Engineer: The target is a fatty acyl-CoA reductase from Reduviidae, possibly a single domain of it.

Target sequence: MSVREWYKGKNVLLSGGTGFMGKVLVEKLLRSCTDIGTIFIICRSKRGVNPSQRIADFAKLPLFAPLLKQNPKALQKLIAIEGDITEEDLGLKPEVKQKLQQNVNIIFHVAASLKLEAGLKEAVDFNLKGTKRMLELALGIKNLEGVQHKTTVTSGGDSGHHLQQKIPYKLWLDSAPFYRYF

Starting minibinder sequence: DRRMSADVREELEELIEEALKKNGKSAAEAISAITSLLLEFSGTEGVSIEEVFDFAIEVVREYSQ

Folding the sequences together gives this model.
């Protein structure tokens, strides 16, 4: 089964989708997997811009320009979900959580950028607990077929290192033993 | 999901501390390695993800004191 066929009709939940690596992942999914379902992106308001507007602003980015030229409606598959990975239940209202758990097939947990200089306390409070909260949501998803965890590391400022780990999903979620990389 | 026995907790704690020691220059790399370890450990030992992560959070916090 090809990667494109595997994603056909599949609904995705994405954390970190407004970060650099998250945007790259969104663009690749929309470009390479044109029959993908809905991509739900968890994000919070930032600098007075609500989640829906933050996702709508993707259309203005050079990263998405070639995709939109080829497929002007590509970003309509994106739905913003207001949430906060630092809060219990990801800051989701119960009805939103339930709707995601009924409809999501695939999770991409793209951890927020960690500064290379970050201490262990900060990394635990933000990234380890954030991953735990995403996985707790995942355990209630009715038709979960895959989970992927990626971490991005930065050394303060605009530069950084990208760390990517493939979660051995098969070990505790038998229904989705494989992800295909693009 | 199983509860973690004292022996299982001791084994997991040693693995977490080894990952912290091995990745001592980068908290981000250490936590990334620990996340992978916890997922594999939970799957292999049949212990709940919640219990494994809660325990690991406490181990890492104690280590950083």
């Amino acid at each position: 089964m090809s990667v494109r066929e595997w994603y056909k009709g599949k609904n995705v939940l994405l954390s970190g989708g407004t970060g650099f690596m998250g945007k790259v992942l969104v663009e690749k999914l929309l470009r390479s997997c044109t029959d993908i379902g809905t991509i739900f992106i968890i994000c919070r308001s930032k600098r007075g811009v609500n989640p829906s507007q933050r996702i709508a602003d993707f259309a203005k980015l050079p990263l998405f320009a070639p995709l939109l030229k080829q497929n002007p409606k590509a970003l309509q598959k994106l739905i913003a979900i207001e949430g906060d990975i630092t809060e219990e239940d990801l800051g989701l209202k119960p009805e939103v959580k339930q709707k995601l758990q009924q409809n999501v097939n695939i999770i991409f947990h793209v951890a927020a950028s960690l500064k290379l200089e970050a201490g262990l306390k900060e990394a635990v409070d933000f990234n380890l607990k954030g991953t735990k909260r995403m996985l707790e949501l995942a355990l209630g998803i009715k038709n979960l077929e895959g989970v992927q965890h990626k971490t991005t590391v930065t050394s303060g400022g605009d530069s950084g290192h990208h760390l990517q780990q493939k979660i051995p999903y098969k070990l505790w979620l038998d229904s989705a033993p494989f992800y295909r990389y693009f | 999901d199983r509860r973690m026995s004292a022996d299982v907790r001791e084994e997991l704690e040693e693995l977490i501390e080894e990952a912290l020691k091995k990745n001592g220059k980068s908290a981000a790399e250490a936590i990334s390695a620990i996340t992978s370890l916890l997922l594999e450990f939970s799957g292999t030992e049949g212990v709940s993800i919640e219990e494994v992560f809660d325990f690991a959070i406490e181990v890492v916090r104690e280590y950083s004191q």

Analyst: All structures and binding effects discussed here are computed, not measured.

Engineer: The binder's S32, in helix 2, hydrogen-bonds to T151 in a target loop. What does S32->E do?

Analyst: Predicted binding is much stronger, and this variant becomes the template. E32 lies against the target's T151 and T152, and the binder settles differently, bringing its I34 onto target L128 and its V60 onto target K121. The longer polar side chain may favor this seating.

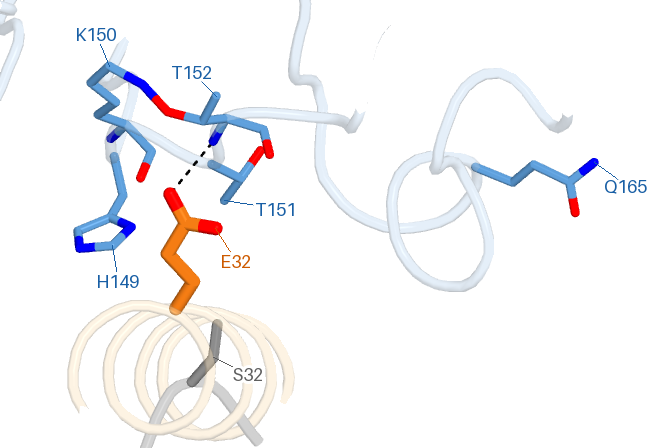
Binder substitution S32->E near target H149, K150, T151 and T152, with the old side chain gray, the new one orange and target residues blue. Here and below, any dashes link polar atoms that lie close in one sampled model; only those that persist from model to model count as bonds in the text.

Engineer: Next door, binder I31 contacts the target's L114, A123, V124 and N127. How does I31->S fare?

Analyst: It strengthens predicted binding and is carried forward. S31 gives up the hydrophobic contacts but hydrogen-bonds to target N127, while binder A27 reaches target A123 and binder E32 bonds to the target's T151 backbone. A small hydroxyl probably suits the neighboring amide better than a bulky hydrocarbon.

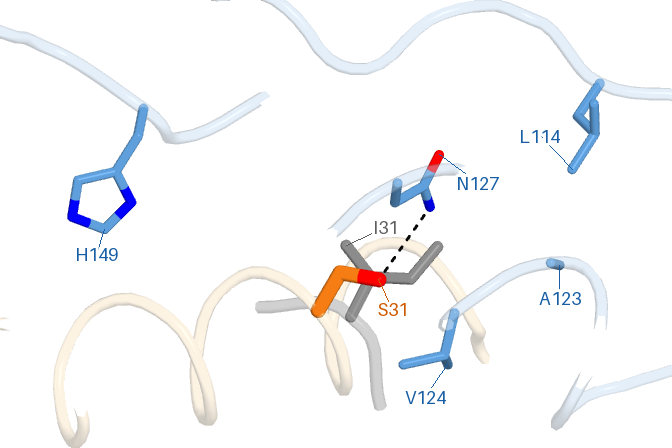
Binder I31->S with target L114, A123, V124 and N127.

Engineer: In helix 3, binder R61 forms a salt bridge with target D125 and a backbone hydrogen bond with K121, but sits near the positive K129. What about R61->D?

Analyst: Predicted binding is essentially unchanged, so the template stays. D61 keeps the backbone bond and now faces a like charge in target D125. Losing the salt bridge may be offset by relieving repulsion from K129.

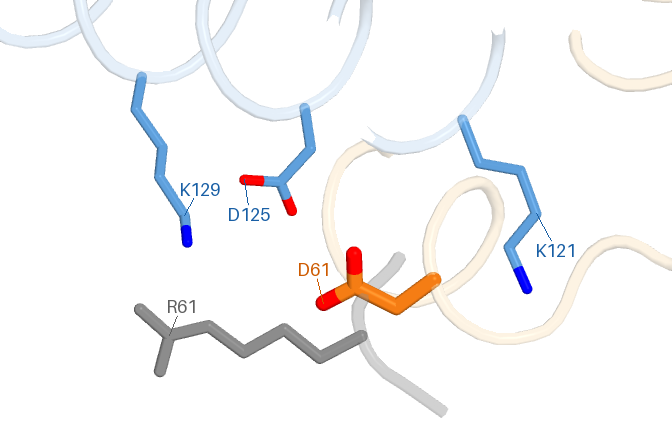
Binder R61->D with target K121, D125 and K129.

Engineer: Binder S26, in a loop, grazes target L120, and S36, in helix 2, grazes target H149 and K150. What happens with S26->D/S36->D?

Analyst: The pair gives stronger predicted binding, and both substitutions enter the template. D26 still only brushes L120, whereas D36 hydrogen-bonds to H149 and forms a salt bridge with K150. That complementary charge is the likelier explanation, though neither substitution is tested alone.

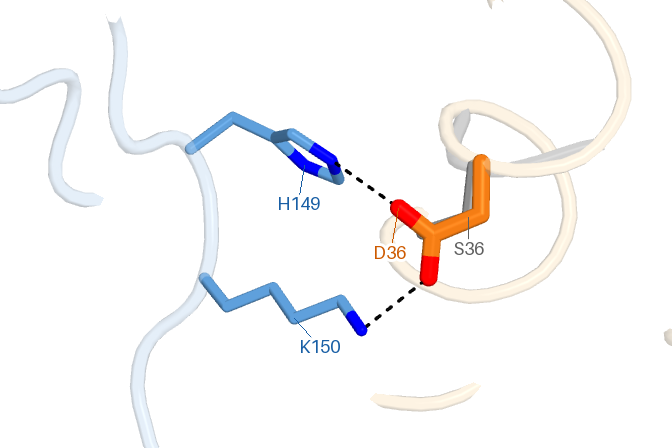
Binder S36->D with target H149 and K150.

Engineer: Binder E62, in helix 3, makes only glancing contact with target K121. Does E62->N matter?

Analyst: Predicted binding stays about level, and the template keeps glutamate. N62 has no lasting target contact, suggesting that the original touch contributes little.

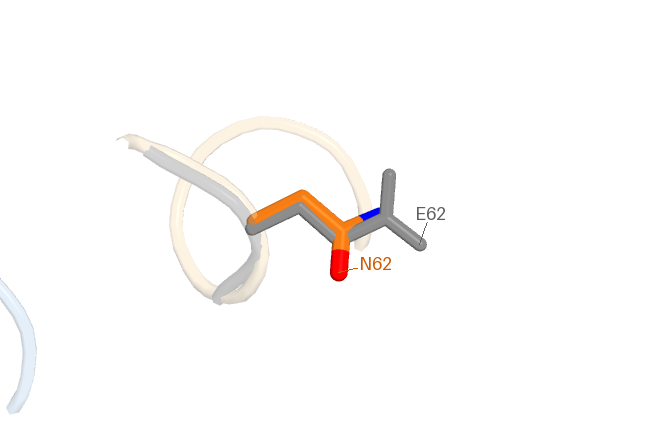
Binder E62->N, with the old binder laid onto the new pose and no target residue close enough to draw.

Engineer: Binder V60, also in helix 3, rests against target K121 and V124. What comes of V60->L?

Analyst: Predicted binding is much weaker, so valine stays. L60 keeps V124 but loses K121, and the binder moves, separating its L20 from target V124 and its E32 from target K150. Despite new contacts elsewhere, the larger side chain seems to disturb a close fit.

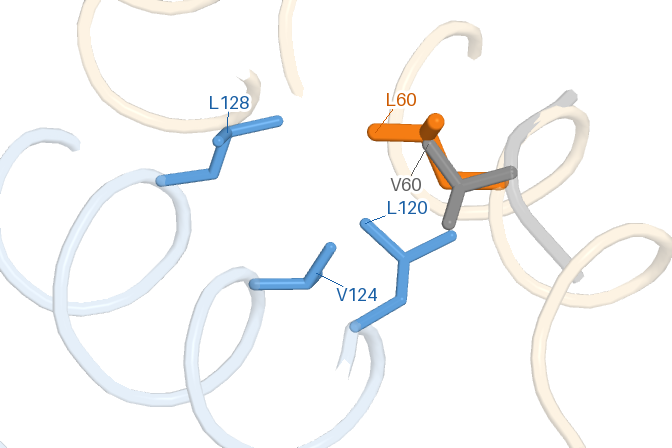
Binder V60->L near target L120, V124 and L128, with the old binder laid onto the new pose.

Engineer: D1, at the binder's N-terminus, has no regular contact with the target. And D1->H?

Analyst: There is no appreciable change in predicted binding, and it is not adopted. H1 likewise stays clear of the interface.

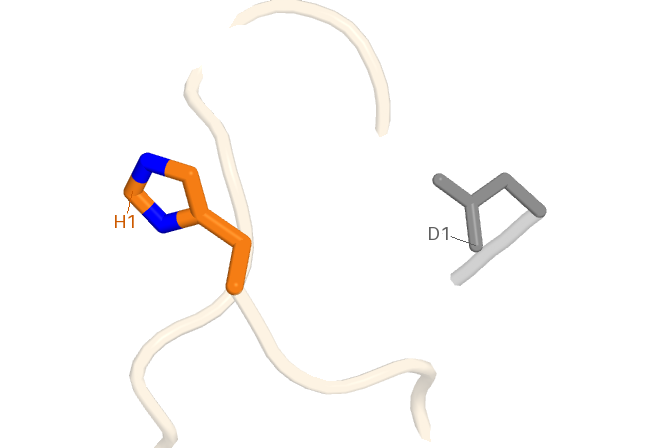
Binder D1->H, with the old binder laid onto the new pose and no target residue within drawing range.

Engineer: Binder L39, in helix 2, lightly touches target L135 and H149. What is the effect of L39->Q?

Analyst: It weakens predicted binding, so leucine remains. Q39 brushes H149 but no longer reaches L135. A polar amide may suit this hydrophobic edge poorly, though such faint contacts explain little.

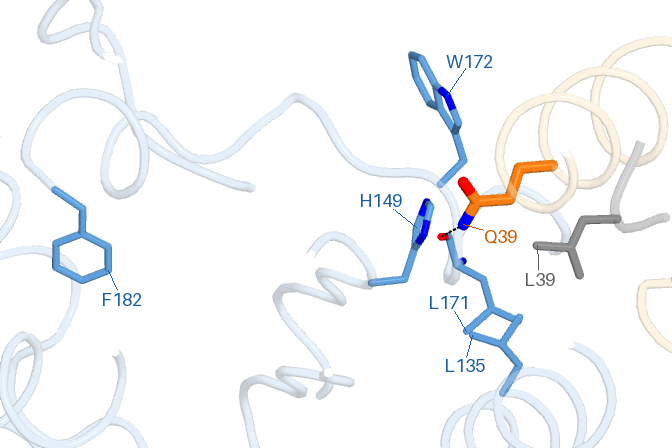
Binder L39->Q with target L135, H149, L171, W172 and F182.

Engineer: Binder S64, in the C-terminal loop, has no persistent partner on the target. How about S64->A?

Analyst: Predicted binding holds about steady, as does the template. A64 finds no partner either, so the hydroxyl appears dispensable.

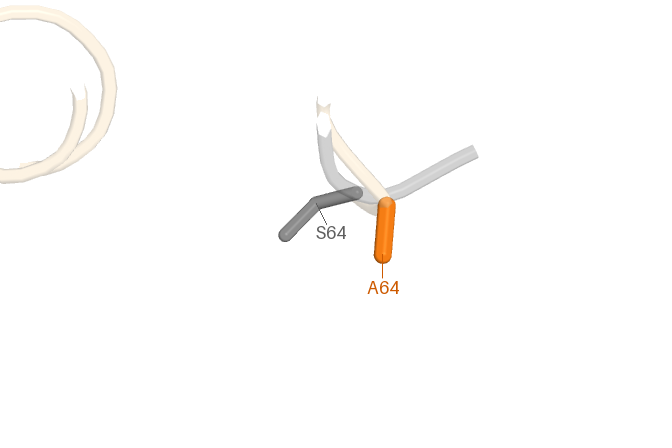
Binder S64->A, with no target residue near enough to show.

Engineer: Binder E29, in helix 2, makes no stable target contact, while V60 meets target K121 and V124. What does E29->L/V60->M give?

Analyst: Much weaker predicted binding, and neither is kept. L29 skims target T152 and M60 retains both partners, but the binder shifts and its Y63 loses a backbone hydrogen bond with target K121. Extra bulk at binder position 60 would fit the leucine result, although L29 could share responsibility.

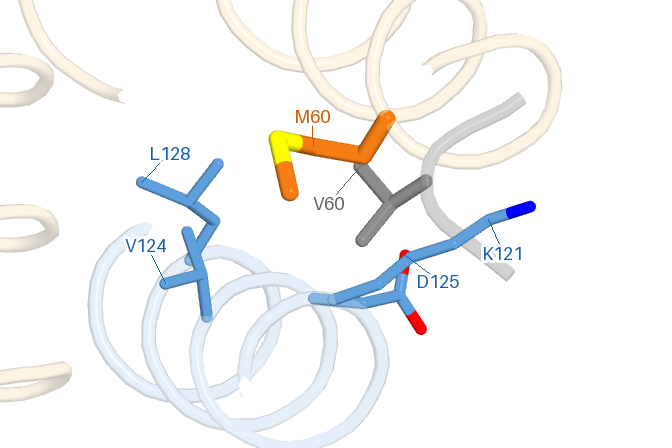
Binder V60->M with target K121, V124, D125 and L128.

Engineer: With binder E29 still lacking a steady partner, what does E29->Q do?

Analyst: Predicted binding is comparable, so the template stands. Q29 also stays off the target, and binder A27 loses its contact with target A123 at no evident cost. The charge here seems unimportant.

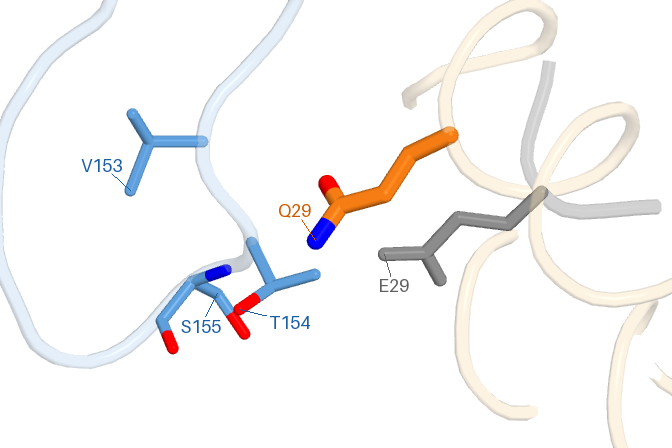
Binder E29->Q with target V153, T154 and S155.

Engineer: In the current template, binder E32 lies against target K150. What about E32->N?

Analyst: Predicted binding hardly moves, and glutamate is retained. N32 touches the target's K150 and T151, hydrogen-bonding to both the side chain and backbone of T151. Since a neutral amide does as well, the earlier gain over serine probably reflects polar reach more than negative charge.

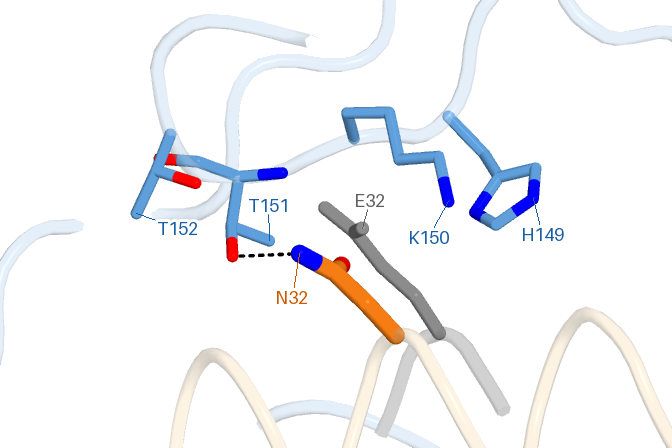
Binder E32->N with target H149, K150, T151 and T152.

Engineer: Take E32->R/V60->I, where binder E32 contacts target K150 and binder V60 contacts target K121 and V124. How does that compare?

Analyst: Predicted binding comes out weaker, leaving the template as it is. R32 meets target K150 and T151, and I60 adds target L128, but the binder is displaced and its I57 loses L128. Arginine beside a lysine, or a larger residue at position 60, could be responsible; this variant cannot separate them.

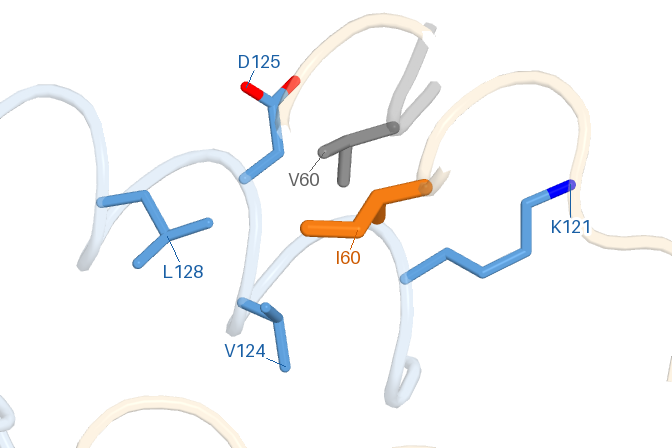
Binder V60->I with target K121, V124, D125 and L128.

Engineer: Binder L20, in helix 1, contacts target V124, and binder I57, in helix 3, contacts target L128 and K129. What happens with L20->V/I57->R?

Analyst: Predicted binding is far weaker, and both are dropped. The model cannot place this variant reliably, so its contacts are unknown. Valine may fall short of V124, and arginine would put a positive charge beside L128 and K129, but neither explanation is isolated.

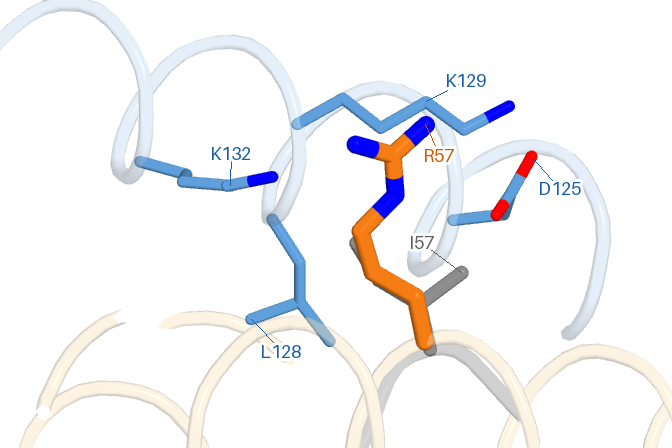
Binder I57->R near target D125, L128, K129 and K132, with the variant laid onto the earlier design's pose.

Engineer: Back at binder S64, which has no consistent target contact, what does S64->D do?

Analyst: It leaves predicted binding about the same, and serine stays. D64 makes no lasting contact, so, as with alanine, the position appears tolerant.

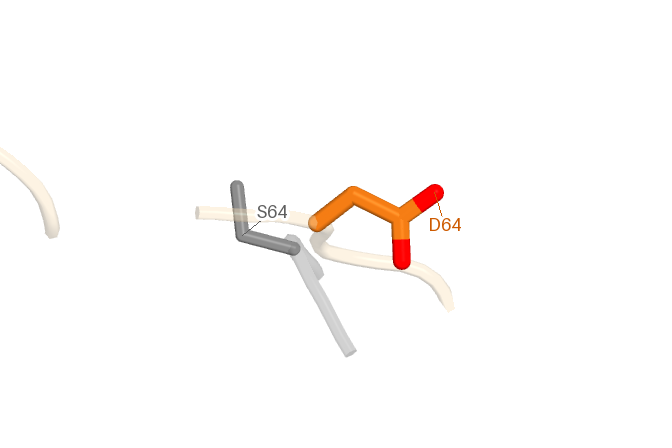
Binder S64->D, with no target residue close enough to appear.

Engineer: Binder L39 grazes target L135 and H149, while F53, in helix 3, nestles among target L128, T131, K132 and L135. What about L39->Q/F53->Y?

Analyst: The combination has weaker predicted binding and is not carried forward. Q39 hydrogen-bonds to H149 and Y53 keeps the same neighbors, but the binder repositions and its A27 leaves target A123. L39->Q alone already weakens the prediction, so tyrosine's own effect is unclear.

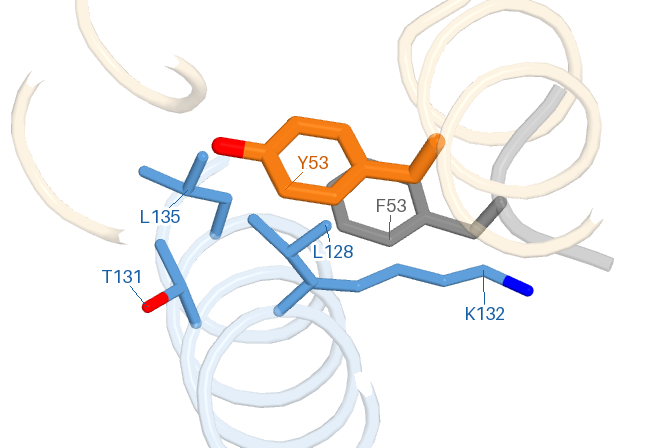
Binder F53->Y with target L128, T131, K132 and L135.

Engineer: Binder Y63, in the C-terminal loop, has a backbone hydrogen bond with target K121. How does Y63->R turn out?

Analyst: Predicted binding weakens, so the template keeps tyrosine. R63 preserves that bond and leans against K121, but binder R61 loses its own backbone bond to that lysine. Adding positive charge beside K121 may be unfavorable.

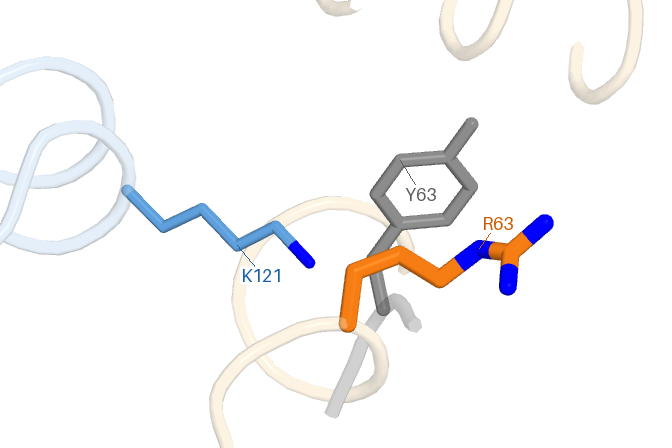
Binder Y63->R with target K121.

Engineer: Which design is best overall?

Analyst: The template carrying S26->D/I31->S/S32->E/S36->D. Its predicted binding is much stronger than the starting design's, and its interface is modelled with confidence.

Final sequence: DRRMSADVREELEELIEEALKKNGKDAAEASEAITDLLLEFSGTEGVSIEEVFDFAIEVVREYSQ

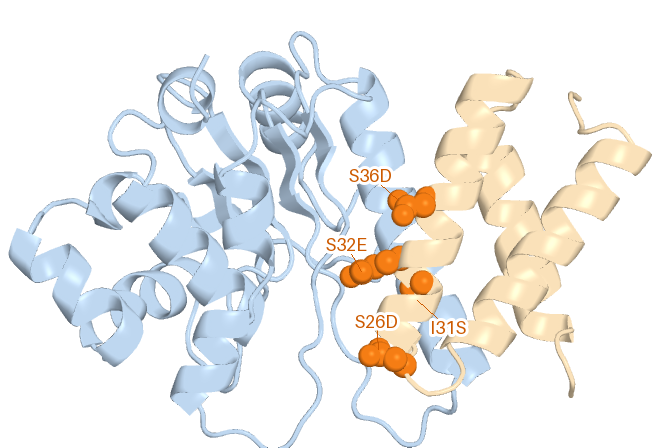
The whole final complex, with the target pale blue, the binder pale orange and side chains that differ from the start as orange spheres.

Engineer: What does this target want from a binder?

Analyst: The predictions favor a hydrophobic face along the target helix running from K121 to L139. The binder supplies L20, A27, I34, I49, F53, I57 and V60, though several are never varied alone. Valine is preferred at position 60, since every variant with a larger residue there has weaker predicted binding.

Beside that face, they favor polar side chains on the binder's helix 2: a small hydroxyl at 31 for target N127, glutamate or asparagine at 32 for the loop around target K150 and T151, and probably aspartate at 36 for target H149 and K150. Binder D54 pairs with target K132, though its importance is untested. Binder positions 1, 29, 61, 62 and 64 each tolerate a substitution with little predicted effect.

The predictions argue against extra bulk at binder position 60, glutamine at 39 and arginine at 63. Arginine at 32 or 57, also near target lysines, is suspect too, although each appears only alongside another substitution.